Scientist: The target is a chemoreceptor zinc-binding domain-containing protein from Bacteroidota, and the binder is a 63-residue minibinder.

Target sequence: MESKVYNISELQFEHRLWKSEMKIIIGELNVYQKWLGCMGQKSHSVEFQKKIEKFQNKFVIQKTHFDSFNDKINSRDNFINSLEKEQSKNVSKENITDHSNLRSDINYALKLYKELTADYKIFCESAEF

Starting design: MTLTEILLNREKILKLKKEAKKTGDMDKVLEEAFPAGLIDLARDLFEAFDKAEDDDDDDDDDD

Co-folded model of the target and the binder:
């Protein structure tokens, strides 16, 4: 019946990896926002200022996404920690499916982040002197 | 090499941070790699990456 048992440690390990990556990304986004602010002070072009605002909005949206993932991971950690307290060997199939869905969502967000930073690099290079 | 290429290159930032840790002179590494206007931003990246490492830190030498 329930023939496959996922180790709680494996779920917790992947949670730690995701939180570490998202800490790096949030730190990068904070720096990119500061850099964007500095660029906005150097030029008064309407077209340039519109691009500044567009990237500012995208960075805020990305930070919100990664904050939301962090909240989801923390909730999952709290639940998994309670399973350890009860000495349960088995994680439910629903929990495993939820983890797999979260993995898919995180991987997609990471892909969008890479695309955003590539666009930002091109923008920064076009704005350099 | 443009400053944008360095600041937006996670691997280059990690390499510089590792060099700063090895030499014990972060200010020198930052001053040689970045103009004065970007040093604070690069320092912020070093700090963010250090926080991310503290969650899983072994004393690993990746020389």
């Amino acid at each position: 019946m329930e023939s496959k048992v996922y180790n709680i440690s494996e779920l917790q390990f992947e949670h730690r990896l995701w939180k570490s990556e998202m800490k790096i990304i949030i730190g990068e986004l904070n720096v990119y926002q500061k850099w964007l602010g500095c660029m906005g002070q150097k030029s008064h072009s309407v077209e340039f200022q519109k691009k500044i605002e567009k990237f500012q909005n995208k960075f805020v949206i990305q930070k919100t996404h990664f904050d939301s993932f962090n909240d989801k991971i923390n909730s999952r950690d709290n639940f998994i920690n309670s399973l350890e307290k009860e000495q349960s060997k088995n994680v439910s199939k629903e929990n495993i499916t939820d983890h797999s869905n979260l993995r898919s969502d995180i991987n997609y967000a990471l892909k969008l982040y890479k695309e955003l930073t590539a666009d930002y690099k091109i923008f920064c290079e076009s704005a350099e002197f | 090499m443009t400053l944008t290429e360095i600041l937006l290159n996670r691997e280059k930032i990690l390499k510089l941070k590792k060099e700063a840790k090895k030499t014990g002179d972060m200010d020198k590494v930052l001053e040689e790699a970045f103009p004065a206007g970007l040093i604070d931003l690069a320092r912020d990246l070093f700090e963010a990456f250090d926080k991310a490492e503290d969650d899983d830190d072994d004393d690993d030498d990746d020389d």

How does the binder sit?

Colleague: Its fourth helix lays L41, L45, A48, F49 and A52 along the target's helical stretch from K23 to W35, with D44 pairing with target K34. Binder R10 forms salt bridges with target E21 and E28, and binder L8 rests against target Y32, Y120 and K121. All structures and binding outcomes here are computed, not measured in the lab.

Scientist: How would the first round's change, T to I at binder position 2, alter engagement with the target?

Colleague: Predicted engagement stays about the same. Neither side chain makes lasting target contact from this loop. A hydrogen bond appears elsewhere, between binder D56 and target S20, but the change is not kept.

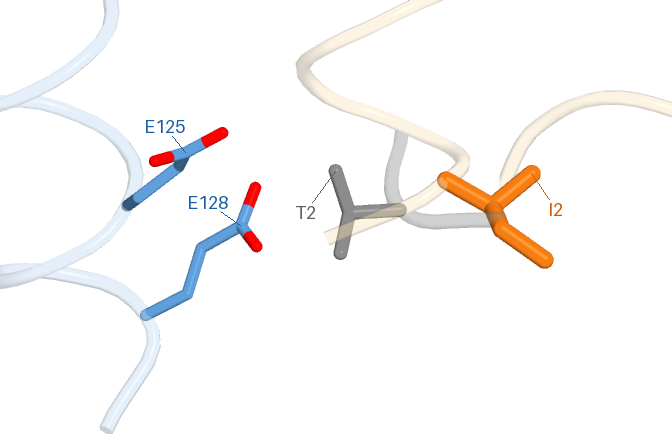
T to I at position 2, with the old side chain gray, the new one orange, and target E125 and E128 blue. These views use one predicted model apiece and draw its polar contacts as dashes; a bond that most other predictions lack is treated as absent in the text.

Scientist: What is the effect of R to N at position 10, in the second helix?

Colleague: Very unfavourable: predicted binding suffers greatly. Arginine bridges two target glutamates and leans on target I24. Asparagine is shorter and uncharged, so it probably cannot replace those interactions, and the variant has no reliable placement.

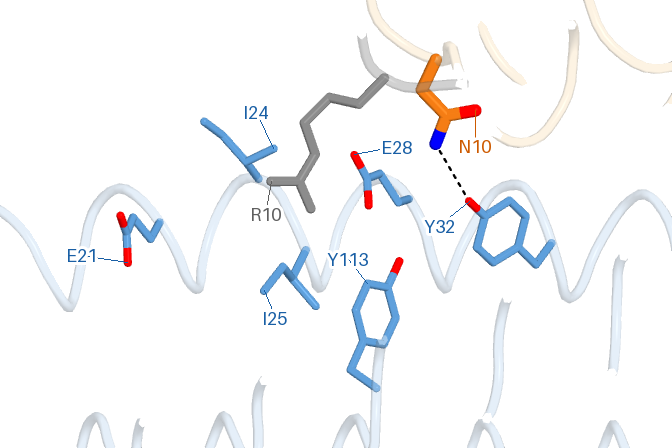
R to N at position 10, with target E21, I24 and E28.

Scientist: Would D to N at position 55, in the fourth helix, make it bind any differently?

Colleague: No, essentially no differently in the prediction. Both residues only graze target K23, suggesting this charge contributes little. The starting design stays.

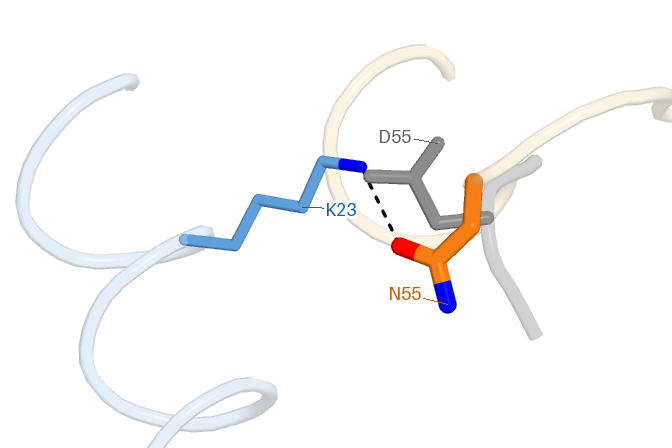
D to N at position 55, with target K23 and the old binder overlaid on the new pose.

Scientist: Is V in place of L at position 45, on the same helix, a downgrade?

Colleague: Yes, a large predicted downgrade. Leucine lies against target E28 and V31, while the variant's placement is uncertain. Valine reaches less far and suits helices less well, and either could matter.

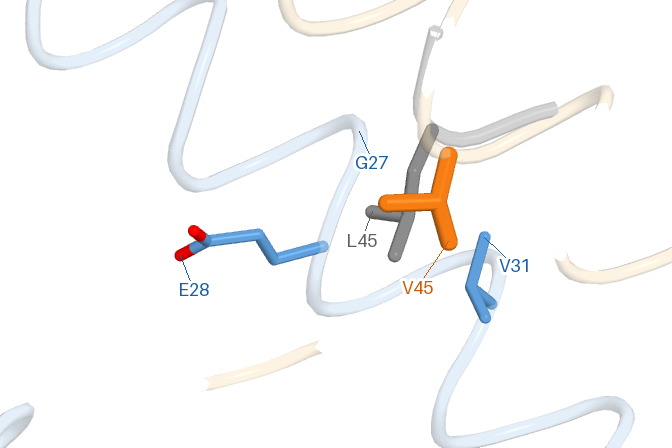
L to V at position 45, overlaid on the earlier pose, with target G27, E28 and V31.

Scientist: Does T to Q at position 4, in the first helix, together with R to E at position 10 improve binding?

Colleague: No, predicted binding is far worse, with no dependable pose. Binder T4 only skims target K121, C124 and E125. Glutamate at position 10 would face the acidic pair that arginine binds, so repulsion is plausible, though this round does not separate the changes.

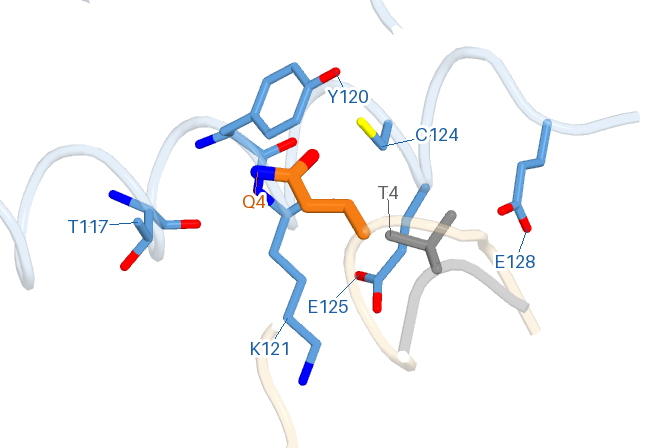
T to Q at position 4, overlaid on the earlier pose, with target K121, C124 and E125.

Scientist: Would R to K at position 10 plus A to M at position 48, in the fourth helix, compromise the hold?

Colleague: Yes, the hold is expected to suffer severely, and the new contacts are uncertain. Lysine keeps the charge but lacks arginine's broad, forked end for engaging two glutamates. Binder A48 sits against target G27, where methionine may be too bulky. Either change could be responsible.

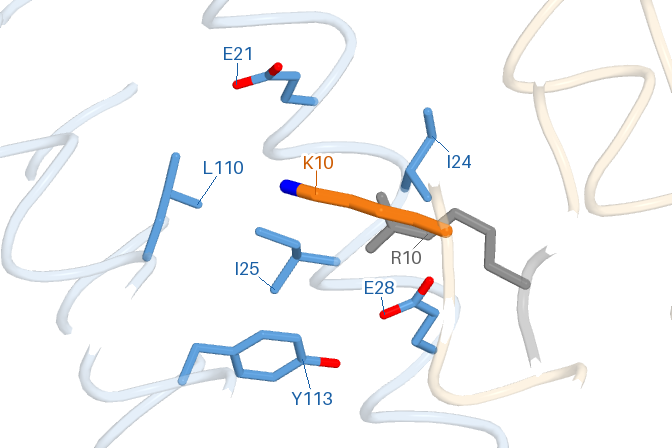
R to K at position 10, with target E21, I24 and E28.

Scientist: How would T to I at position 4 with F to I at position 49 affect engagement?

Colleague: It weakens predicted engagement, leaving no trustworthy placement. Binder F49, in the fourth helix, covers target I24 and E28. Losing its ring may cost more than altering the lightly engaged T4, but neither change is isolated.

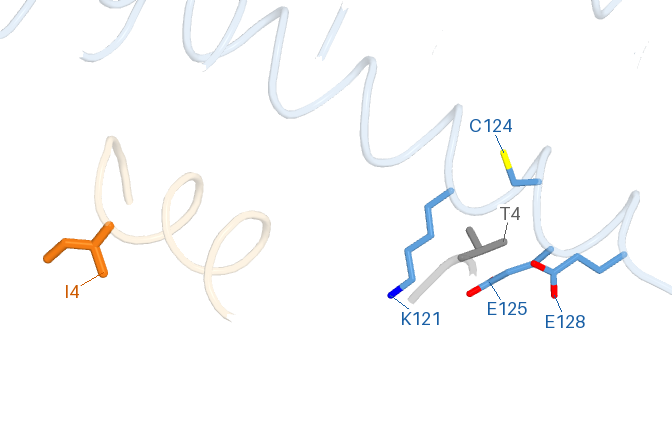
T to I at position 4, overlaid on the earlier pose, with target K121, C124 and E125.

Scientist: How would you characterise R to M at position 10 with D to E at position 56?

Colleague: Strongly unfavourable for modelled binding, with the pose unresolved. Binder D56, in the fourth helix, has no consistent target partner. Methionine is long but cannot form salt bridges, so losing arginine is the likelier cause.

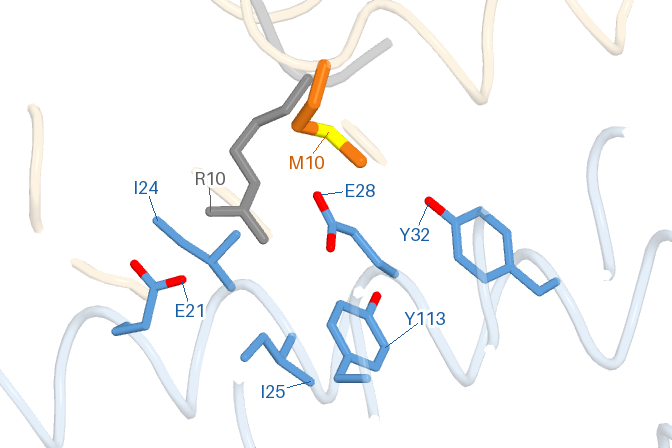
R to M at position 10, overlaid on the earlier pose, with target E21, I24 and E28.

Scientist: Would L to F at position 38, in the fourth helix, make a difference to binding?

Colleague: Essentially none is predicted. Leucine brushes target W35 and phenylalanine settles against it, yet the closer contact brings no clear gain. The starting design is still the best design so far.

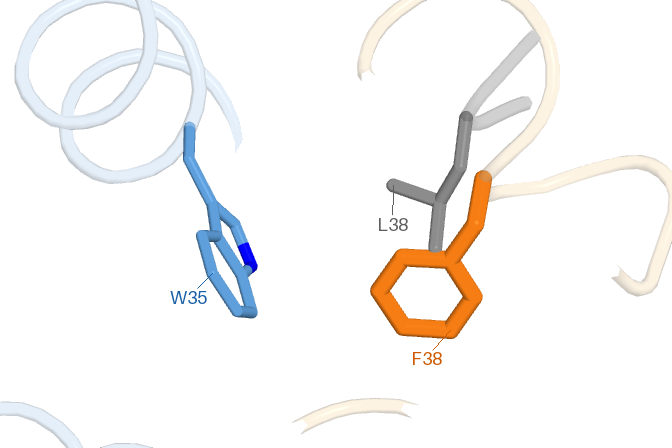
L to F at position 38, with target W35.

Scientist: Should A to F at position 52, farther along that helix, count as a downgrade?

Colleague: Yes, a steep one in the prediction. Alanine fits against target K23 and I24, whereas the variant cannot be placed reliably. A large ring probably crowds the helices where they approach closely.

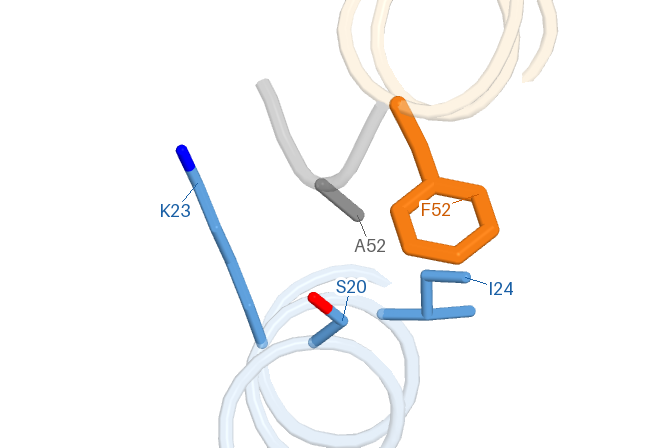
A to F at position 52, with target S20, K23 and I24.

Scientist: Does L to F at position 8, in the first helix, improve binding?

Colleague: Yes, predicted binding improves greatly. Phenylalanine keeps leucine's target partners, Y32, Y120 and K121, and its ring may fill the space by the tyrosines more fully. Binder L3 also gains contact with target W35, and binder L7 gains a backbone hydrogen bond to target Y32. This becomes the best design so far.

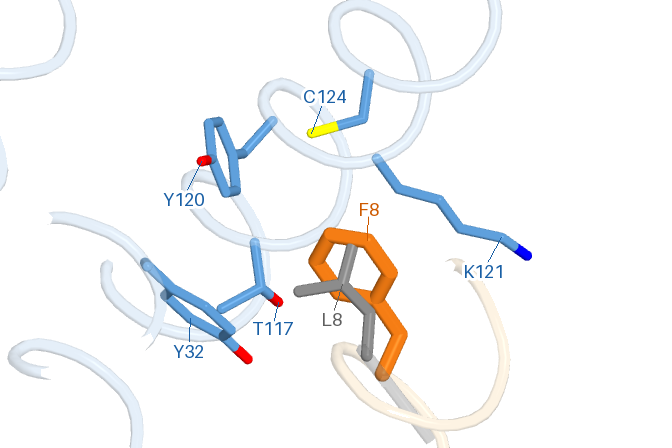
L to F at position 8, with target Y32, Y120 and K121.

Scientist: With F8 in place, would R to F at position 10 compromise the hold?

Colleague: Yes, the predicted hold weakens drastically, and no convincing pose emerges. A ring might still cover target I24, but it cannot pair with the charges of E21 and E28, which probably explains the loss. R10 stays.

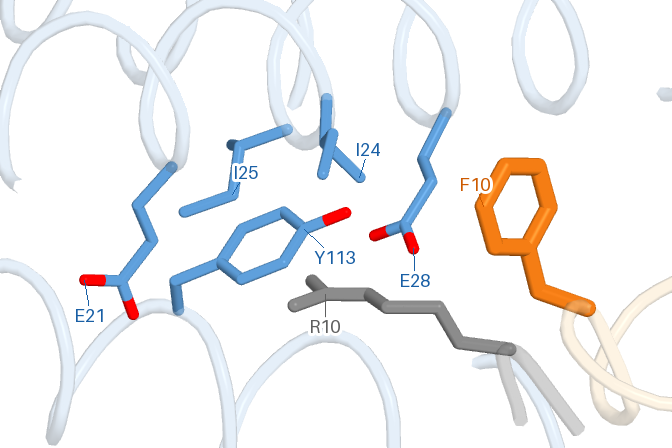
R to F at position 10, with target E21, I24 and E28.

Scientist: How would L to K at position 41 and D to S at position 55, both in the fourth helix, alter engagement?

Colleague: Together they strengthen predicted engagement. Binder L41 touches target V31, K34 and W35. K41 instead lies along W35 and the target's terminal F129, hydrogen bonding to the F129 backbone. Lysine plausibly suits this spot by offering both a hydrocarbon stem and a polar tip. Binder S55 just reaches target K23, where D55 has no lasting contact in the preceding design.

The pose also shifts. Binder T4 moves from target K121 to E125, and binder E5 forms a salt bridge with K121, while the L3 contact and L7 hydrogen bond that came with F8 disappear. Neither change can take sole credit, and both carry forward.

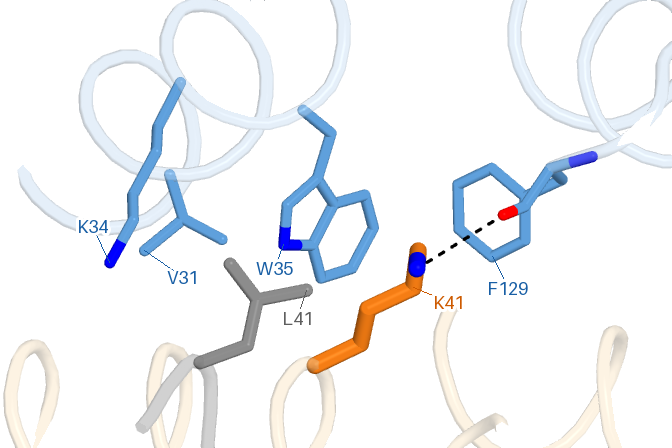
L to K at position 41, with target V31, K34, W35 and F129.

Scientist: What effect does E to Q at position 5, in the first helix, have?

Colleague: Neutral: computed binding is about the same. Glutamine gives up the salt bridge to target K121 but still touches it and hydrogen bonds to target E125. The exchange may roughly balance, and E5 stays.

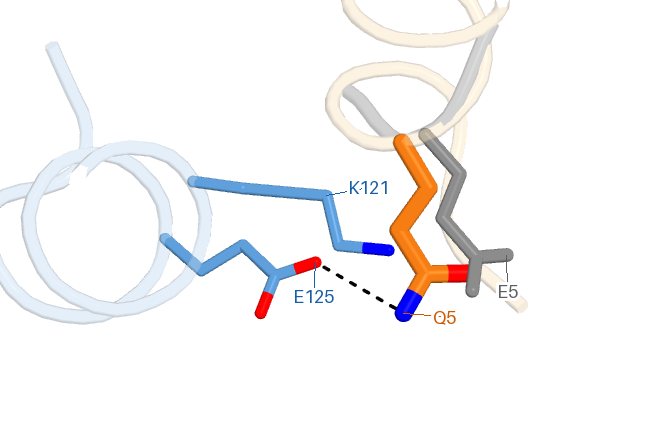
E to Q at position 5, with target K121 and E125.

Scientist: Would T to I at position 4 with L to M at position 45 bind differently from the best design so far?

Colleague: Yes, far more weakly, by prediction. Binder I4 adds target K121 and C124 to threonine's contact with E125. However, M45 keeps target V31 while losing W35, and binder A52 loses target I24. Poorer seating of the fourth helix may outweigh the added contacts, though the two changes cannot be separated. Neither is kept.

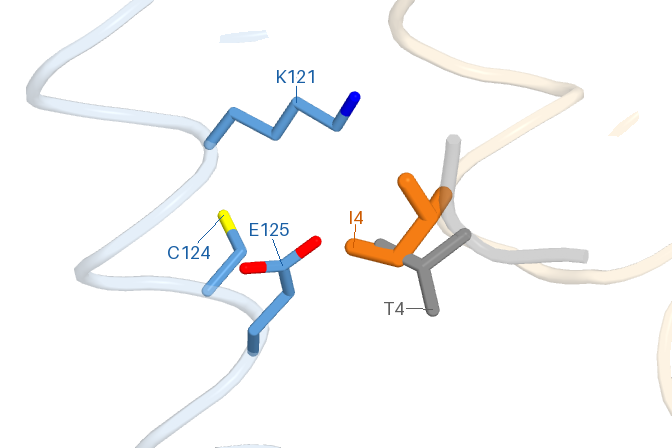
T to I at position 4, with target K121, C124 and E125.

Scientist: Is E to V at position 53, in the fourth helix, a downgrade?

Colleague: Yes, a large predicted downgrade, without a reliable pose. Binder E53 has no persistent target contact, so the contacts do not explain this. Valine might destabilise the helix, but that is conjecture.

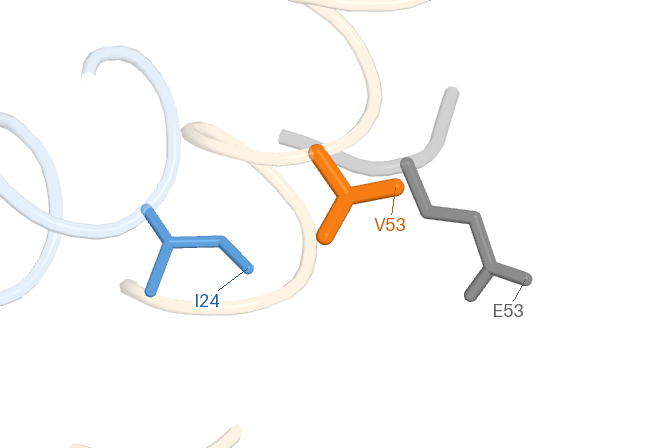
E to V at position 53, overlaid on the earlier pose, with target I24.

Scientist: Which design comes out best overall?

Colleague: The one carrying L to F at position 8, L to K at position 41 and D to S at position 55. It is predicted to bind far better than the start, with a confidently modelled interface.

Final design: MTLTEILFNREKILKLKKEAKKTGDMDKVLEEAFPAGLIDKARDLFEAFDKAEDSDDDDDDDD

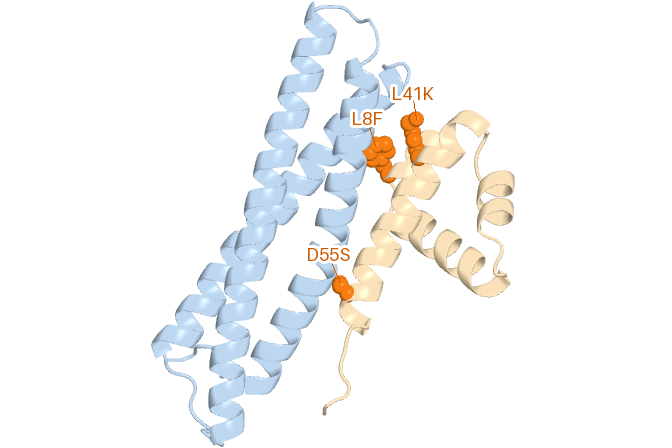
The final complex, with the target pale blue, the binder pale orange and the side chains that differ from the start as orange spheres.

Scientist: What does this target want from a binder?

Colleague: The predictions favour phenylalanine at binder position 8, among target Y32, W35 and Y120, and arginine at position 10, facing target E21 and E28. Every variant replacing that arginine fares far worse, whether alone or with another change.

Along the fourth helix, they favour keeping hydrophobic L45 against target V31 and W35, aromatic F49 against target I24 and E28, and acidic D44 beside target K34. Small residues appear to suit positions 52 and 48, though only 52 is changed alone. Lysine at 41, reaching target F129, is favoured in combination with serine at 55.

Binder positions 2, 5, 38 and 55 tolerate the substitutions tried. The predictions argue against removing R10, adding a bulky ring at 52, or placing valine at 45 or 53, even though 53 has no steady partner on the target.